# Designing an antibody Fv against a helix-turn-helix regulator

The target is a helix-turn-helix transcriptional regulator from Gammaproteobacteria: MVTAFGKFLRKLRVEQELVLREMAESLGISSAQLSAMELGKRTIQPTLAKKIVDIYGVASVEEVEQLIDVSQPAIKTDLTSGNDKQRETMIMFARAFDELSDEQLKSVQEIIMN

The starting Fv, numbered sequentially along each chain, with H: and L: distinguishing its residues from the target's: VH: QVQLQESGPGLVAPSQSLSITCTVSGFSLTDTPVNWVRQPPGKGLEWLGMIVASGKAFYNSALKSRLSISKDNSKSQVFLKMNSLHTDDTARYYCARGFSTGLDYWGQGTTLTVSS VL: DIVLTQSPASLSASVGETVTITCRASGNIGKELAWYQQKQGKSPQLLVYSASKLADGVPSRFSGSGSGTQYSLKINSLQPEDFGSYYCQHYRNPPLTFGGGTKLEIK

Here is the predicted structure of the unmutated complex.
């Protein structure tokens, strides 16, 4: 579905009366690339945060970077320094990821933040 | 080389309007914001406004009713208009490039004197 | 609008001394703060952006720090060319207000 980053960009296009092609051209990417980023199917270059802020004058670089981070299709975690329990726990979480309820996710976030 | 240069009338009477042009080179207005900043004699810097690459402009809250910023991408020019001038508007007016990483290049500035 | 309170308004120091200038924001600006140097009769020049990153060509005796609402510019081992005025500015979101400035003079 449309990511947080995609929702932000679509709202921005409505506010500034732009179509997808116009925004993609200004960002220096194809319409297909931009659409895929909005849908969470393509890695979003972190450098787009600065471009979006400079081109449209909305939000801060930090705010757009946060939207990009939560909208990436994948993360890579280096496990080479981890012990067996750390590696097992990470793999268990990654495998269960799509199946966790909102309540389970909230509980995990509370544990990690403390 | 990135350069910005302001040109303006120098001397203007009270109640009249100011028009200043910032001519830029070494970068494109289609991807880079430009700011207007003024400095009264012996005083600090005051941000007046900015036009971002898309053409949207933002203004100093106290001066917004008197300010208009526009640009012509093909001529590499940014324009500042200020209406209803007062003697308090006497200052050096700068244009400067940037936004998300600060204002990295500045023009030399042009002096406006508002006097009868 | 975010207000930047810069202090001190002026200070005198000798060549070779270390000085610190502070900038306090009325709200969180997330390290989106720049420092400028303005020498007498010249345009401002960017020294620091993102609170702590030096602009190109700026000597390493300059350093910026801070987060949230509290920021500072430190100048180690002052040189004759460092005397002038210093301004902070935030760019969290428009309006991009400046601090009131600090005039650094030779003692």
């Amino acid at each position: 579905m449309v990511t947080a980053f995609g929702k932000f960009l679509r709202k921005l296009r409505v506010e500034q009366e732009l179509v997808l092609r116009e925004m993609a051209e200004s960002l220096g990417i194809s319409s297909a690339q931009l659409s895929a980023m909005e849908l969470g199917k393509r890695t979003i270059q972190p450098t787009l945060a600065k471009k979006i802020v400079d081109i449209y004058g909305v939000a801060s670089v930090e705010e757009v970077e946060q939207l990009i981070d939560v909208s990436q299709p994948a993360i890579k975690t280096d496990l080479t320094s981890g012990n067996d329990k750390q590696r097992e726990t990470m793999i268990m979480f990654a495998r269960a990821f799509d199946e966790l309820s909102d309540e389970q996710l909230k509980s995990v976030q509370e544990i990690i933040m403390n | 080389q990135v350069q910005l240069q302001e040109s303006g009338p120098g001397l203007v009477a009270p109640s009249q309007s100011l028009s200043i042009t910032c001519t830029v080179s070494g970068f494109s207005l289609t991807d880079t914001p430009v700011n207007w900043v003024r400095q009264p004699p012996g005083k600090g810097l005051e941000w007046l406004g900015m036009i971002v690459a898309s053409g949207k402009a933002f203004y100093n809250s106290a001066l917004k009713s008197r300010l208009s910023i526009s640009k012509d991408n093909s001529k590499s020019q940014v324009f500042l208009k200020m209406n209803s001038l007062h003697t308090d508007d006497t200052a050096r007016y700068y244009c400067a490039r940037g936004f998300s990483t600060g204002l990295d290049y500045w023009g030399q500035g042009t002096t406006l004197t508002v006097s009868s | 609008d975010i207000v930047l309170t810069q202090s001190p308004a002026s200070l005198s120091a000798s060549v070779g001394e270390t000085v610190t200038i502070t900038c306090r924001a009325s709200g969180n600006i997330g390290k989106e703060l720049a420092w400028y140097q303005q020498k007498q009769g010249k345009s401002p020049q960017l020294l620091v952006y993102s609170a702590s990153k030096l602009a190109d060509g700026v000597p390493s005796r300059f350093s910026g720090s801070g987060s949230g609402t509290q920021y500072s510019l430190k100048i180690n081992s002052l040189q004759p060319e460092d005397f002038g005025s210093y301004y902070c500015q935030h760019y969290r979101n428009p309006p991009l207000t400046f601090g009131g400035g600090t005039k650094l003079e030779i003692k």

All structures and effects on binding here are computed by a model rather than measured.

## Round 1: H:S100R

What happens when H:Ser100, in CDR-H3, becomes arginine? Predicted binding is far weaker. The serine rests against the target's Lys50 and hydrogen-bonds to Asp54 through both backbone and side chain. With arginine, the model finds no reliable placement for the antibody, which suggests that a long side chain fits poorly here, even one whose charge complements Asp54.

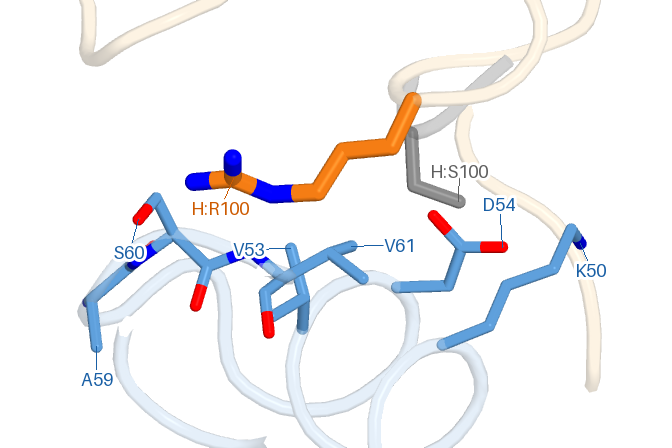
H:S100R is laid onto the earlier pose near Lys50 and Asp54, with the old side chain gray, the new one orange and target residues blue. In every panel, a dashed line is a polar contact in that particular model; the discussion ignores those that don't recur across predictions.

## Round 2: H:V52N, H:S54F, H:F99T, H:S100H

What if CDR-H2 and CDR-H3 change together? The calculation strongly disfavors this set. Originally H:Val52 and H:Ser54 cover Ile55 and Tyr56 at the end of a target helix, while H:Phe99 meets Val53. The variant has no dependable pose, so although losing H:Ser100 is again suspect, no single mutation can be blamed.

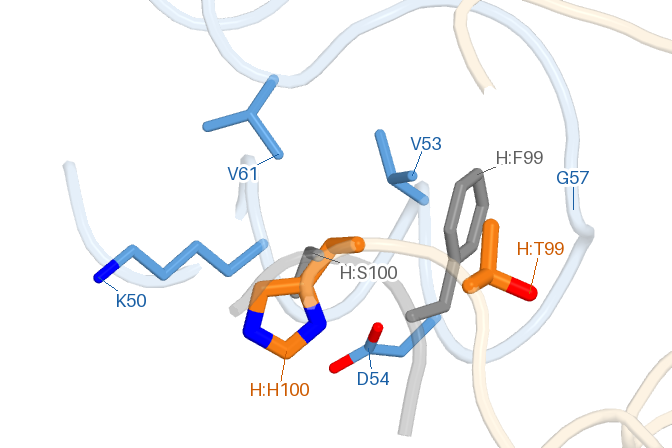
H:S100H and H:F99T are shown with Lys50, Val53 and Asp54.

## Round 3: H:F99S

How does a small polar residue fare in place of H:Phe99? It is predicted to be harmful. The ring lay against Val53, whereas serine only grazes Lys50 and Asp54, and neighboring H:Ser100 loses its side-chain bond to Asp54. These losses apparently outweigh a new salt bridge from L:Arg92 to Glu63.

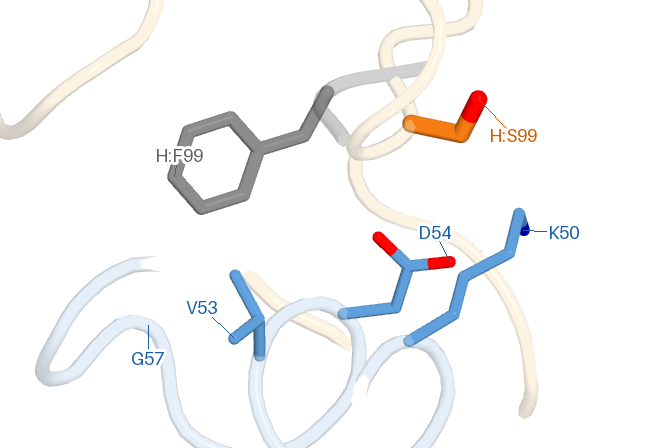
H:F99S is shown beside Lys50, Val53 and Asp54.

## Round 4: H:F99M

And with hydrophobic methionine there? Predicted binding is again weaker. Methionine keeps the Val53 contact and reaches Gly57, while the light chain gains contacts with Ser60, Glu62 and Glu63. The contacts do not explain this result, and the starting design remains the running best.

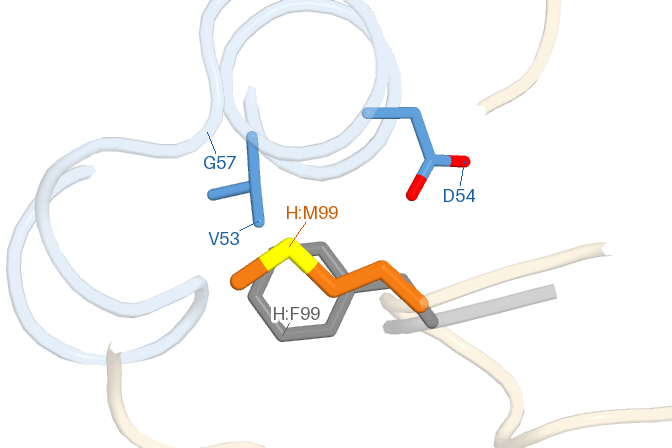
H:F99M appears with Val53, Asp54 and Gly57.

## Round 5: H:T32L

What does leucine do at H:Thr32, in CDR-H1? It is favored by the calculation and joins the running best. Threonine had no steady contact with the target, and the longer leucine just reaches Asp54. Meanwhile L:Lys53 comes near the like-charged Lys50, so the contacts offer little explanation for the gain.

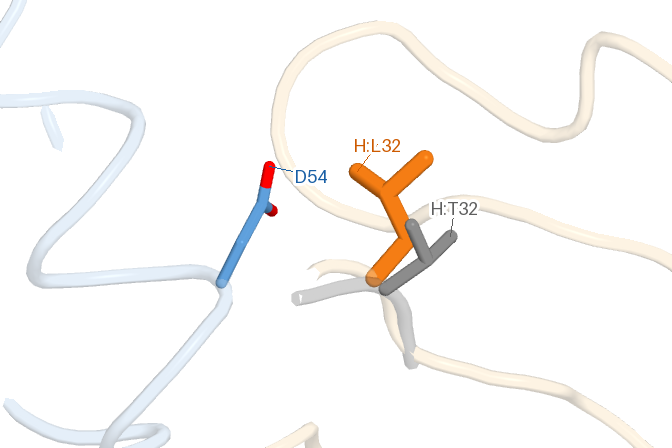
H:T32L is shown next to Asp54.

## Round 6: H:A53G, H:S54A, H:F99R, L:R92Y

Suppose we trim CDR-H2, put arginine in CDR-H3 and put tyrosine in CDR-L3? Predicted binding is stronger, and all four mutations are carried forward.

H:Gly53 keeps the backbone hydrogen bond to Asp54 and adds one to Ile55. H:Ala54 gives up serine's hydroxyl bond but retains its backbone bond and packing. H:Arg99 still lies against Val53 and now hydrogen-bonds to the backbone of Gly57 and Ala59, in the loop after the helix. Arginine plausibly suits this spot because it joins a hydrocarbon stem to a tip that donates hydrogen bonds.

L:Tyr92 trades a salt bridge with Glu62 for packing and a hydrogen bond, and L:Asn28 also bonds to Glu62. The credit belongs to the group.

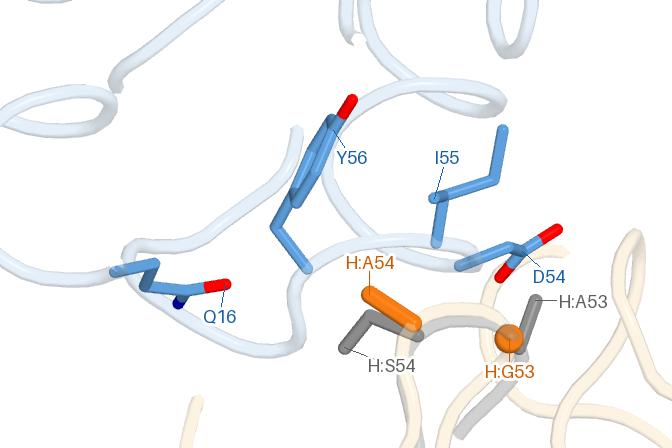
H:S54A and H:A53G are shown with Asp54, Ile55 and Tyr56.

## Round 7: H:L32Y, H:F58I, L:S50R, L:Y92L

What comes of these swaps across both chains? The combination is disfavored. H:Tyr32 and H:Ile58 only brush Asp54 and Gly57, where their predecessors sat snugly. L:Leu92 has no hydroxyl to offer Glu62, and the bond from L:Asn28 disappears too. A new salt bridge between L:Arg50 and Glu65 seems insufficient to compensate.

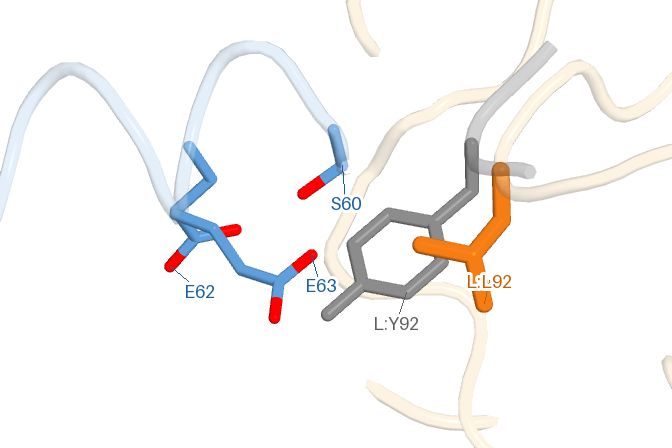
L:Y92L appears with Ser60, Glu62 and Glu63.

## Round 8: H:R99E

What if we reverse the charge of H:Arg99? The mutation is predicted to be very damaging. Glutamate cannot donate hydrogen bonds to the Gly57 and Ala59 backbone, loses the Val53 contact, and brings negative charge close to Asp54. Light-chain bonds to Glu62 also vanish. This single mutation supports the idea that arginine's chemistry matters here.

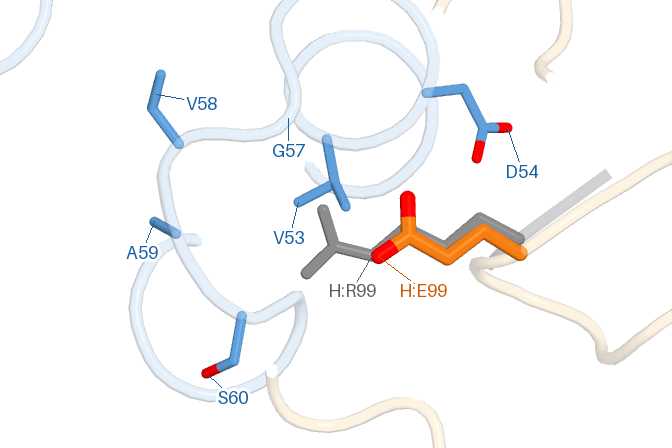
H:R99E is shown among Val53, Asp54, Gly57 and Ala59.

## Round 9: H:V52F

How does CDR-H2 respond to a larger residue at H:Val52? Predicted binding weakens. Valine touched Ile55, Tyr56 and Gly57; phenylalanine leaves Ile55 and extends to Val53 and Asp54. Both H:Phe58 and H:Arg99 lose their hold on Gly57, so the ring probably crowds its neighbors.

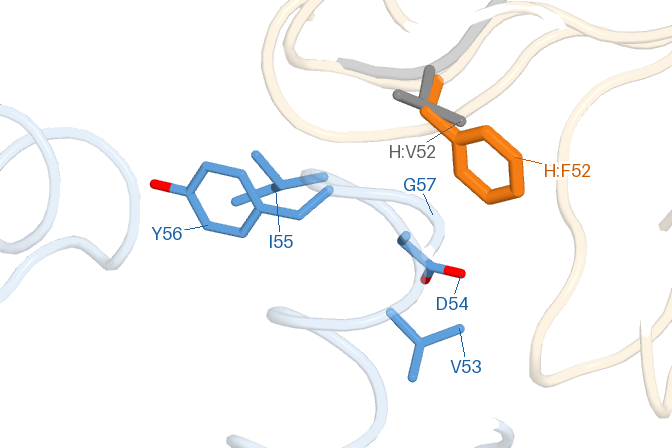
H:V52F is shown against the stretch from Val53 to Gly57.

## Round 10: H:V52A

And to a smaller one? Alanine is predicted to be advantageous and enters the running best. It leans only on Tyr56, but H:Phe58 now reaches Val58 as well as Gly57. Together with the previous round, this suggests that less bulk here lets the surrounding residues settle against the target's loop.

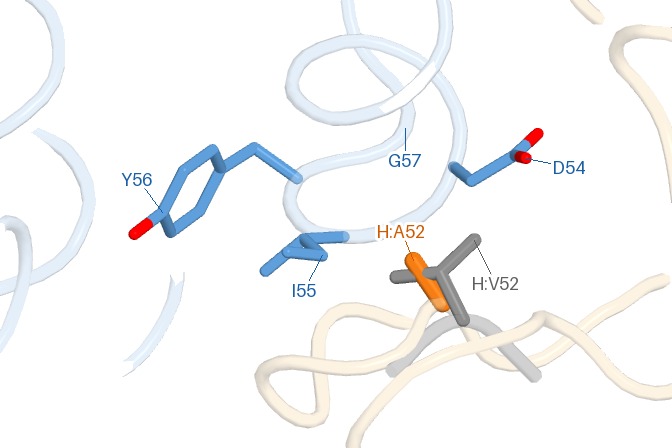
H:V52A appears with Ile55, Tyr56 and Gly57.

## Round 11: H:T101P

What does proline do at H:Thr101, in CDR-H3? The calculation disfavors it. Either residue only skims Lys50, but H:Ser100 exchanges its packing on Lys50 for a backbone bond, while H:Leu32 loosens from Asp54 and H:Phe58 from Val58. Proline's constrained backbone may shift how the antibody sits.

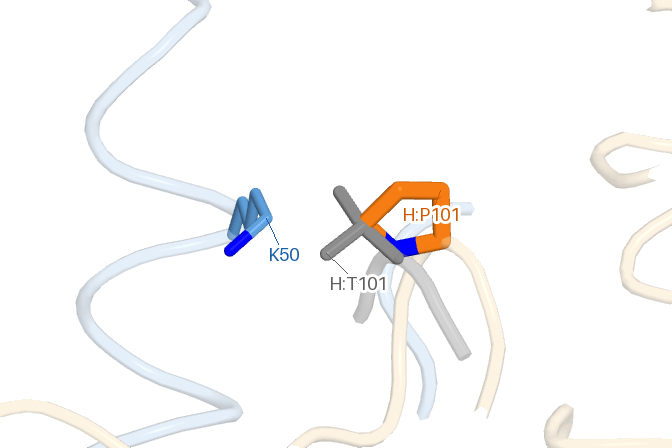
H:T101P is shown beside Lys50.

## Round 12: H:D31H, H:A52T, H:G53A, H:F58R

What if one CDR-H1 mutation accompanies three in CDR-H2? Predicted binding is much weaker. In the running best, H:Ala52 and H:Gly53 sit against the helix end, H:Phe58 covers Gly57 and Val58, and H:Asp31 is peripheral. The variant cannot be placed with confidence, so crowding in CDR-H2 is only a possible cause.

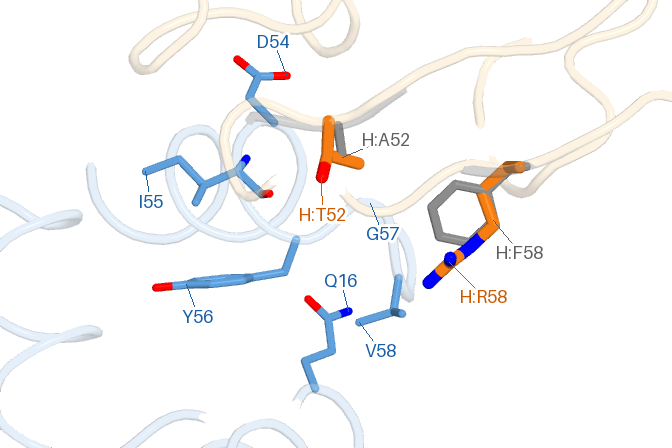
H:A52T and H:F58R are laid onto the earlier pose near Tyr56, Gly57 and Val58.

## Round 13: H:A52V, H:R99M, L:Y92H, L:N93T

How does valine's return fare alongside mutations in both CDR3 loops? The set is predicted to be very harmful. H:Val52 regains Ile55, but H:Phe58 loses Val58. H:Met99 keeps the Val53 contact without arginine's hydrogen bonds, L:His92 lets go of Glu62, and L:Thr93 makes no lasting contact. The lost polar bonds are a likely cause, though none is tested alone here.

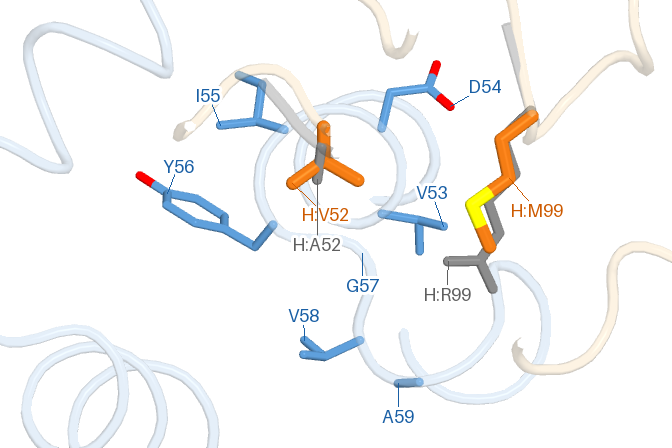
H:R99M and H:A52V are shown along the stretch from Val53 to Ala59.

## Round 14: H:S100Y

What if H:Ser100 becomes tyrosine, which also carries a hydroxyl? It is strongly disfavored. The ring lies against Lys50 and Asp54 but reproduces none of serine's hydrogen bonding, and light-chain contacts with Val61 and Glu62 are lost. As in round 1, the position seems to need a short side chain.

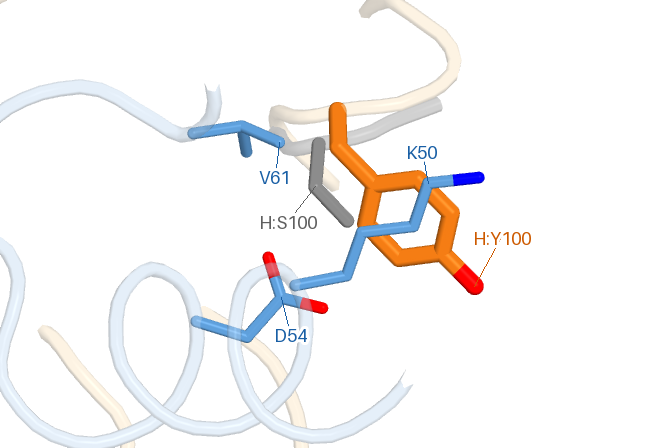
H:S100Y appears with Lys50, Asp54 and Val61.

## Round 15: H:L32D, H:R99Y, H:L103M, L:I29V

What follows from mutating residues both on and off the interface? Here predicted binding is far weaker, and no trustworthy pose emerges. H:Leu103 and L:Ile29 had no steady target contact. H:Asp32 would put a like charge beside Asp54, and H:Tyr99 is unlikely to match arginine's bonds to the loop, but both explanations are inferences.

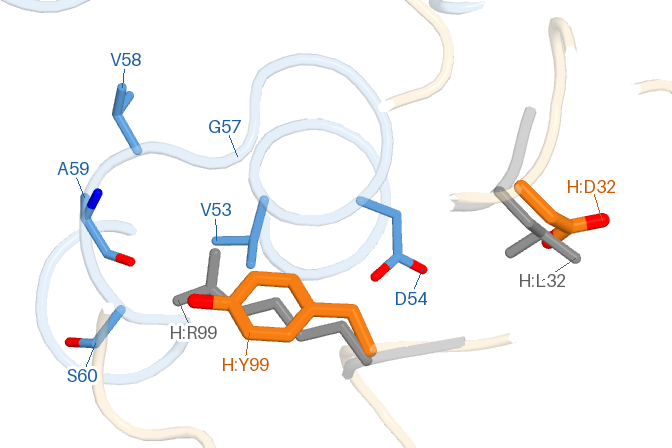
H:R99Y and H:L32D are laid onto the earlier pose near Val53, Asp54 and Gly57.

## Round 16: H:G53L

What happens when H:Gly53 acquires a leucine side chain? The model predicts severe damage. Leucine keeps the backbone bonds to Asp54 and Ile55 and even adds packing against both. However, H:Leu32 loses its contact with Asp54, and H:Ser100 its backbone bond to that residue. The added bulk may disturb the wider grip on the helix.

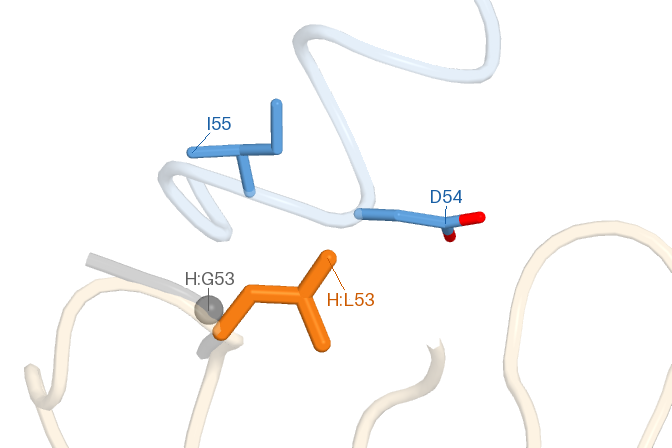
H:G53L is shown with Asp54 and Ile55.

## Round 17: H:T101V

What about valine, similar in shape to H:Thr101 but nonpolar? It is predicted to be tolerated, with essentially no change, and the running best keeps threonine. Valine sits more firmly on Lys50, and H:Lys56 meets Gln16. Threonine's hydroxyl therefore seems dispensable, and the extra packing brings no evident benefit.

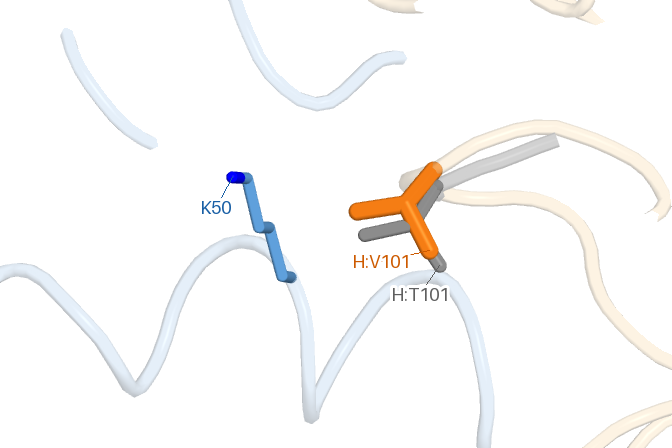
H:T101V appears next to Lys50.

## Round 18: H:D31Y, H:S100E, L:E32Q, L:P94Y

What if we add two tyrosines and move a negative charge from CDR-L1 to CDR-H3? Predicted binding is weaker. H:Tyr31 meets Lys51 and Ile55, and L:Tyr94 bonds to the Gly57 backbone. H:Glu100 abandons Asp54 for the backbone of Val61, while L:Gln32 loses glutamate's bonds to Val61 and Glu62. The new contacts apparently do not repay those they displace.

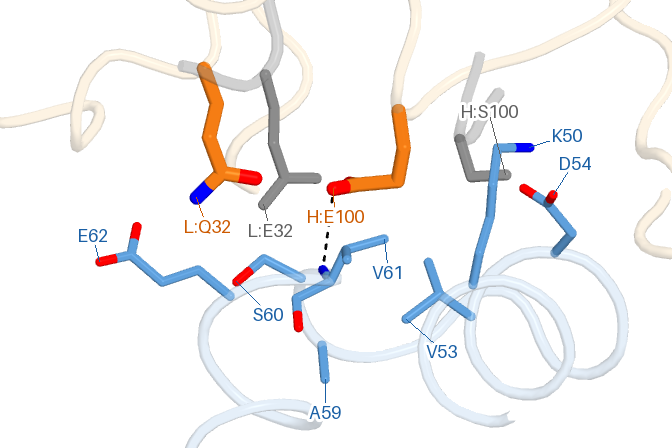
H:S100E and L:E32Q are shown with Asp54, Ser60, Val61 and Glu62.

## The resulting design

The overall best is the design from round 10, carrying H:T32L, H:V52A, H:A53G, H:S54A, H:F99R and L:R92Y. Its predicted binding is far stronger than that of the start, and its interface is modelled with confidence.

Its sequence is: VH: QVQLQESGPGLVAPSQSLSITCTVSGFSLTDLPVNWVRQPPGKGLEWLGMIAGAGKAFYNSALKSRLSISKDNSKSQVFLKMNSLHTDDTARYYCARGRSTGLDYWGQGTTLTVSS VL: DIVLTQSPASLSASVGETVTITCRASGNIGKELAWYQQKQGKSPQLLVYSASKLADGVPSRFSGSGSGTQYSLKINSLQPEDFGSYYCQHYYNPPLTFGGGTKLEIK

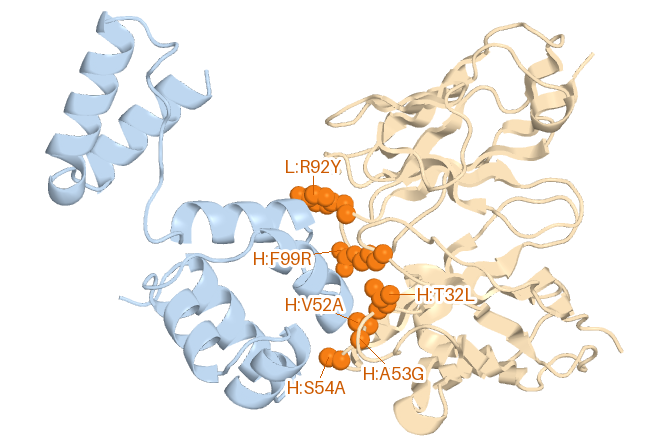
The whole complex shows the target in pale blue, the binder in pale orange and the side chains that differ from the start as orange spheres.

## What does this target want from a binder?

The predictions favor a binder that follows the helix ending at Tyr56, the loop from Gly57 to Ser60, and the start of the next helix, with much of its hydrogen bonding directed at the target's backbone.

At the helix end, they favor small residues: H:Ala52, H:Gly53 and H:Ala54 for a close backbone approach, and H:Ser100 to bond with Asp54, which H:Leu32 and H:Pro33 flank. Along the loop, they favor H:Arg99 as a long hydrogen-bond donor, with aromatic H:Phe58 over Gly57 and Val58. At the next helix, the preferred design has L:Glu32 bonding to the backbone while L:Tyr92 and L:Asn28 engage Glu62, although neither these residues nor H:Phe58 are tested singly.

The predictions argue against bulk at heavy-chain positions 52, 53 and 100, negative charge at 99 and proline at 101. Extra contacts at one position are seldom predicted to help when they cost the neighboring residues their hydrogen bonds.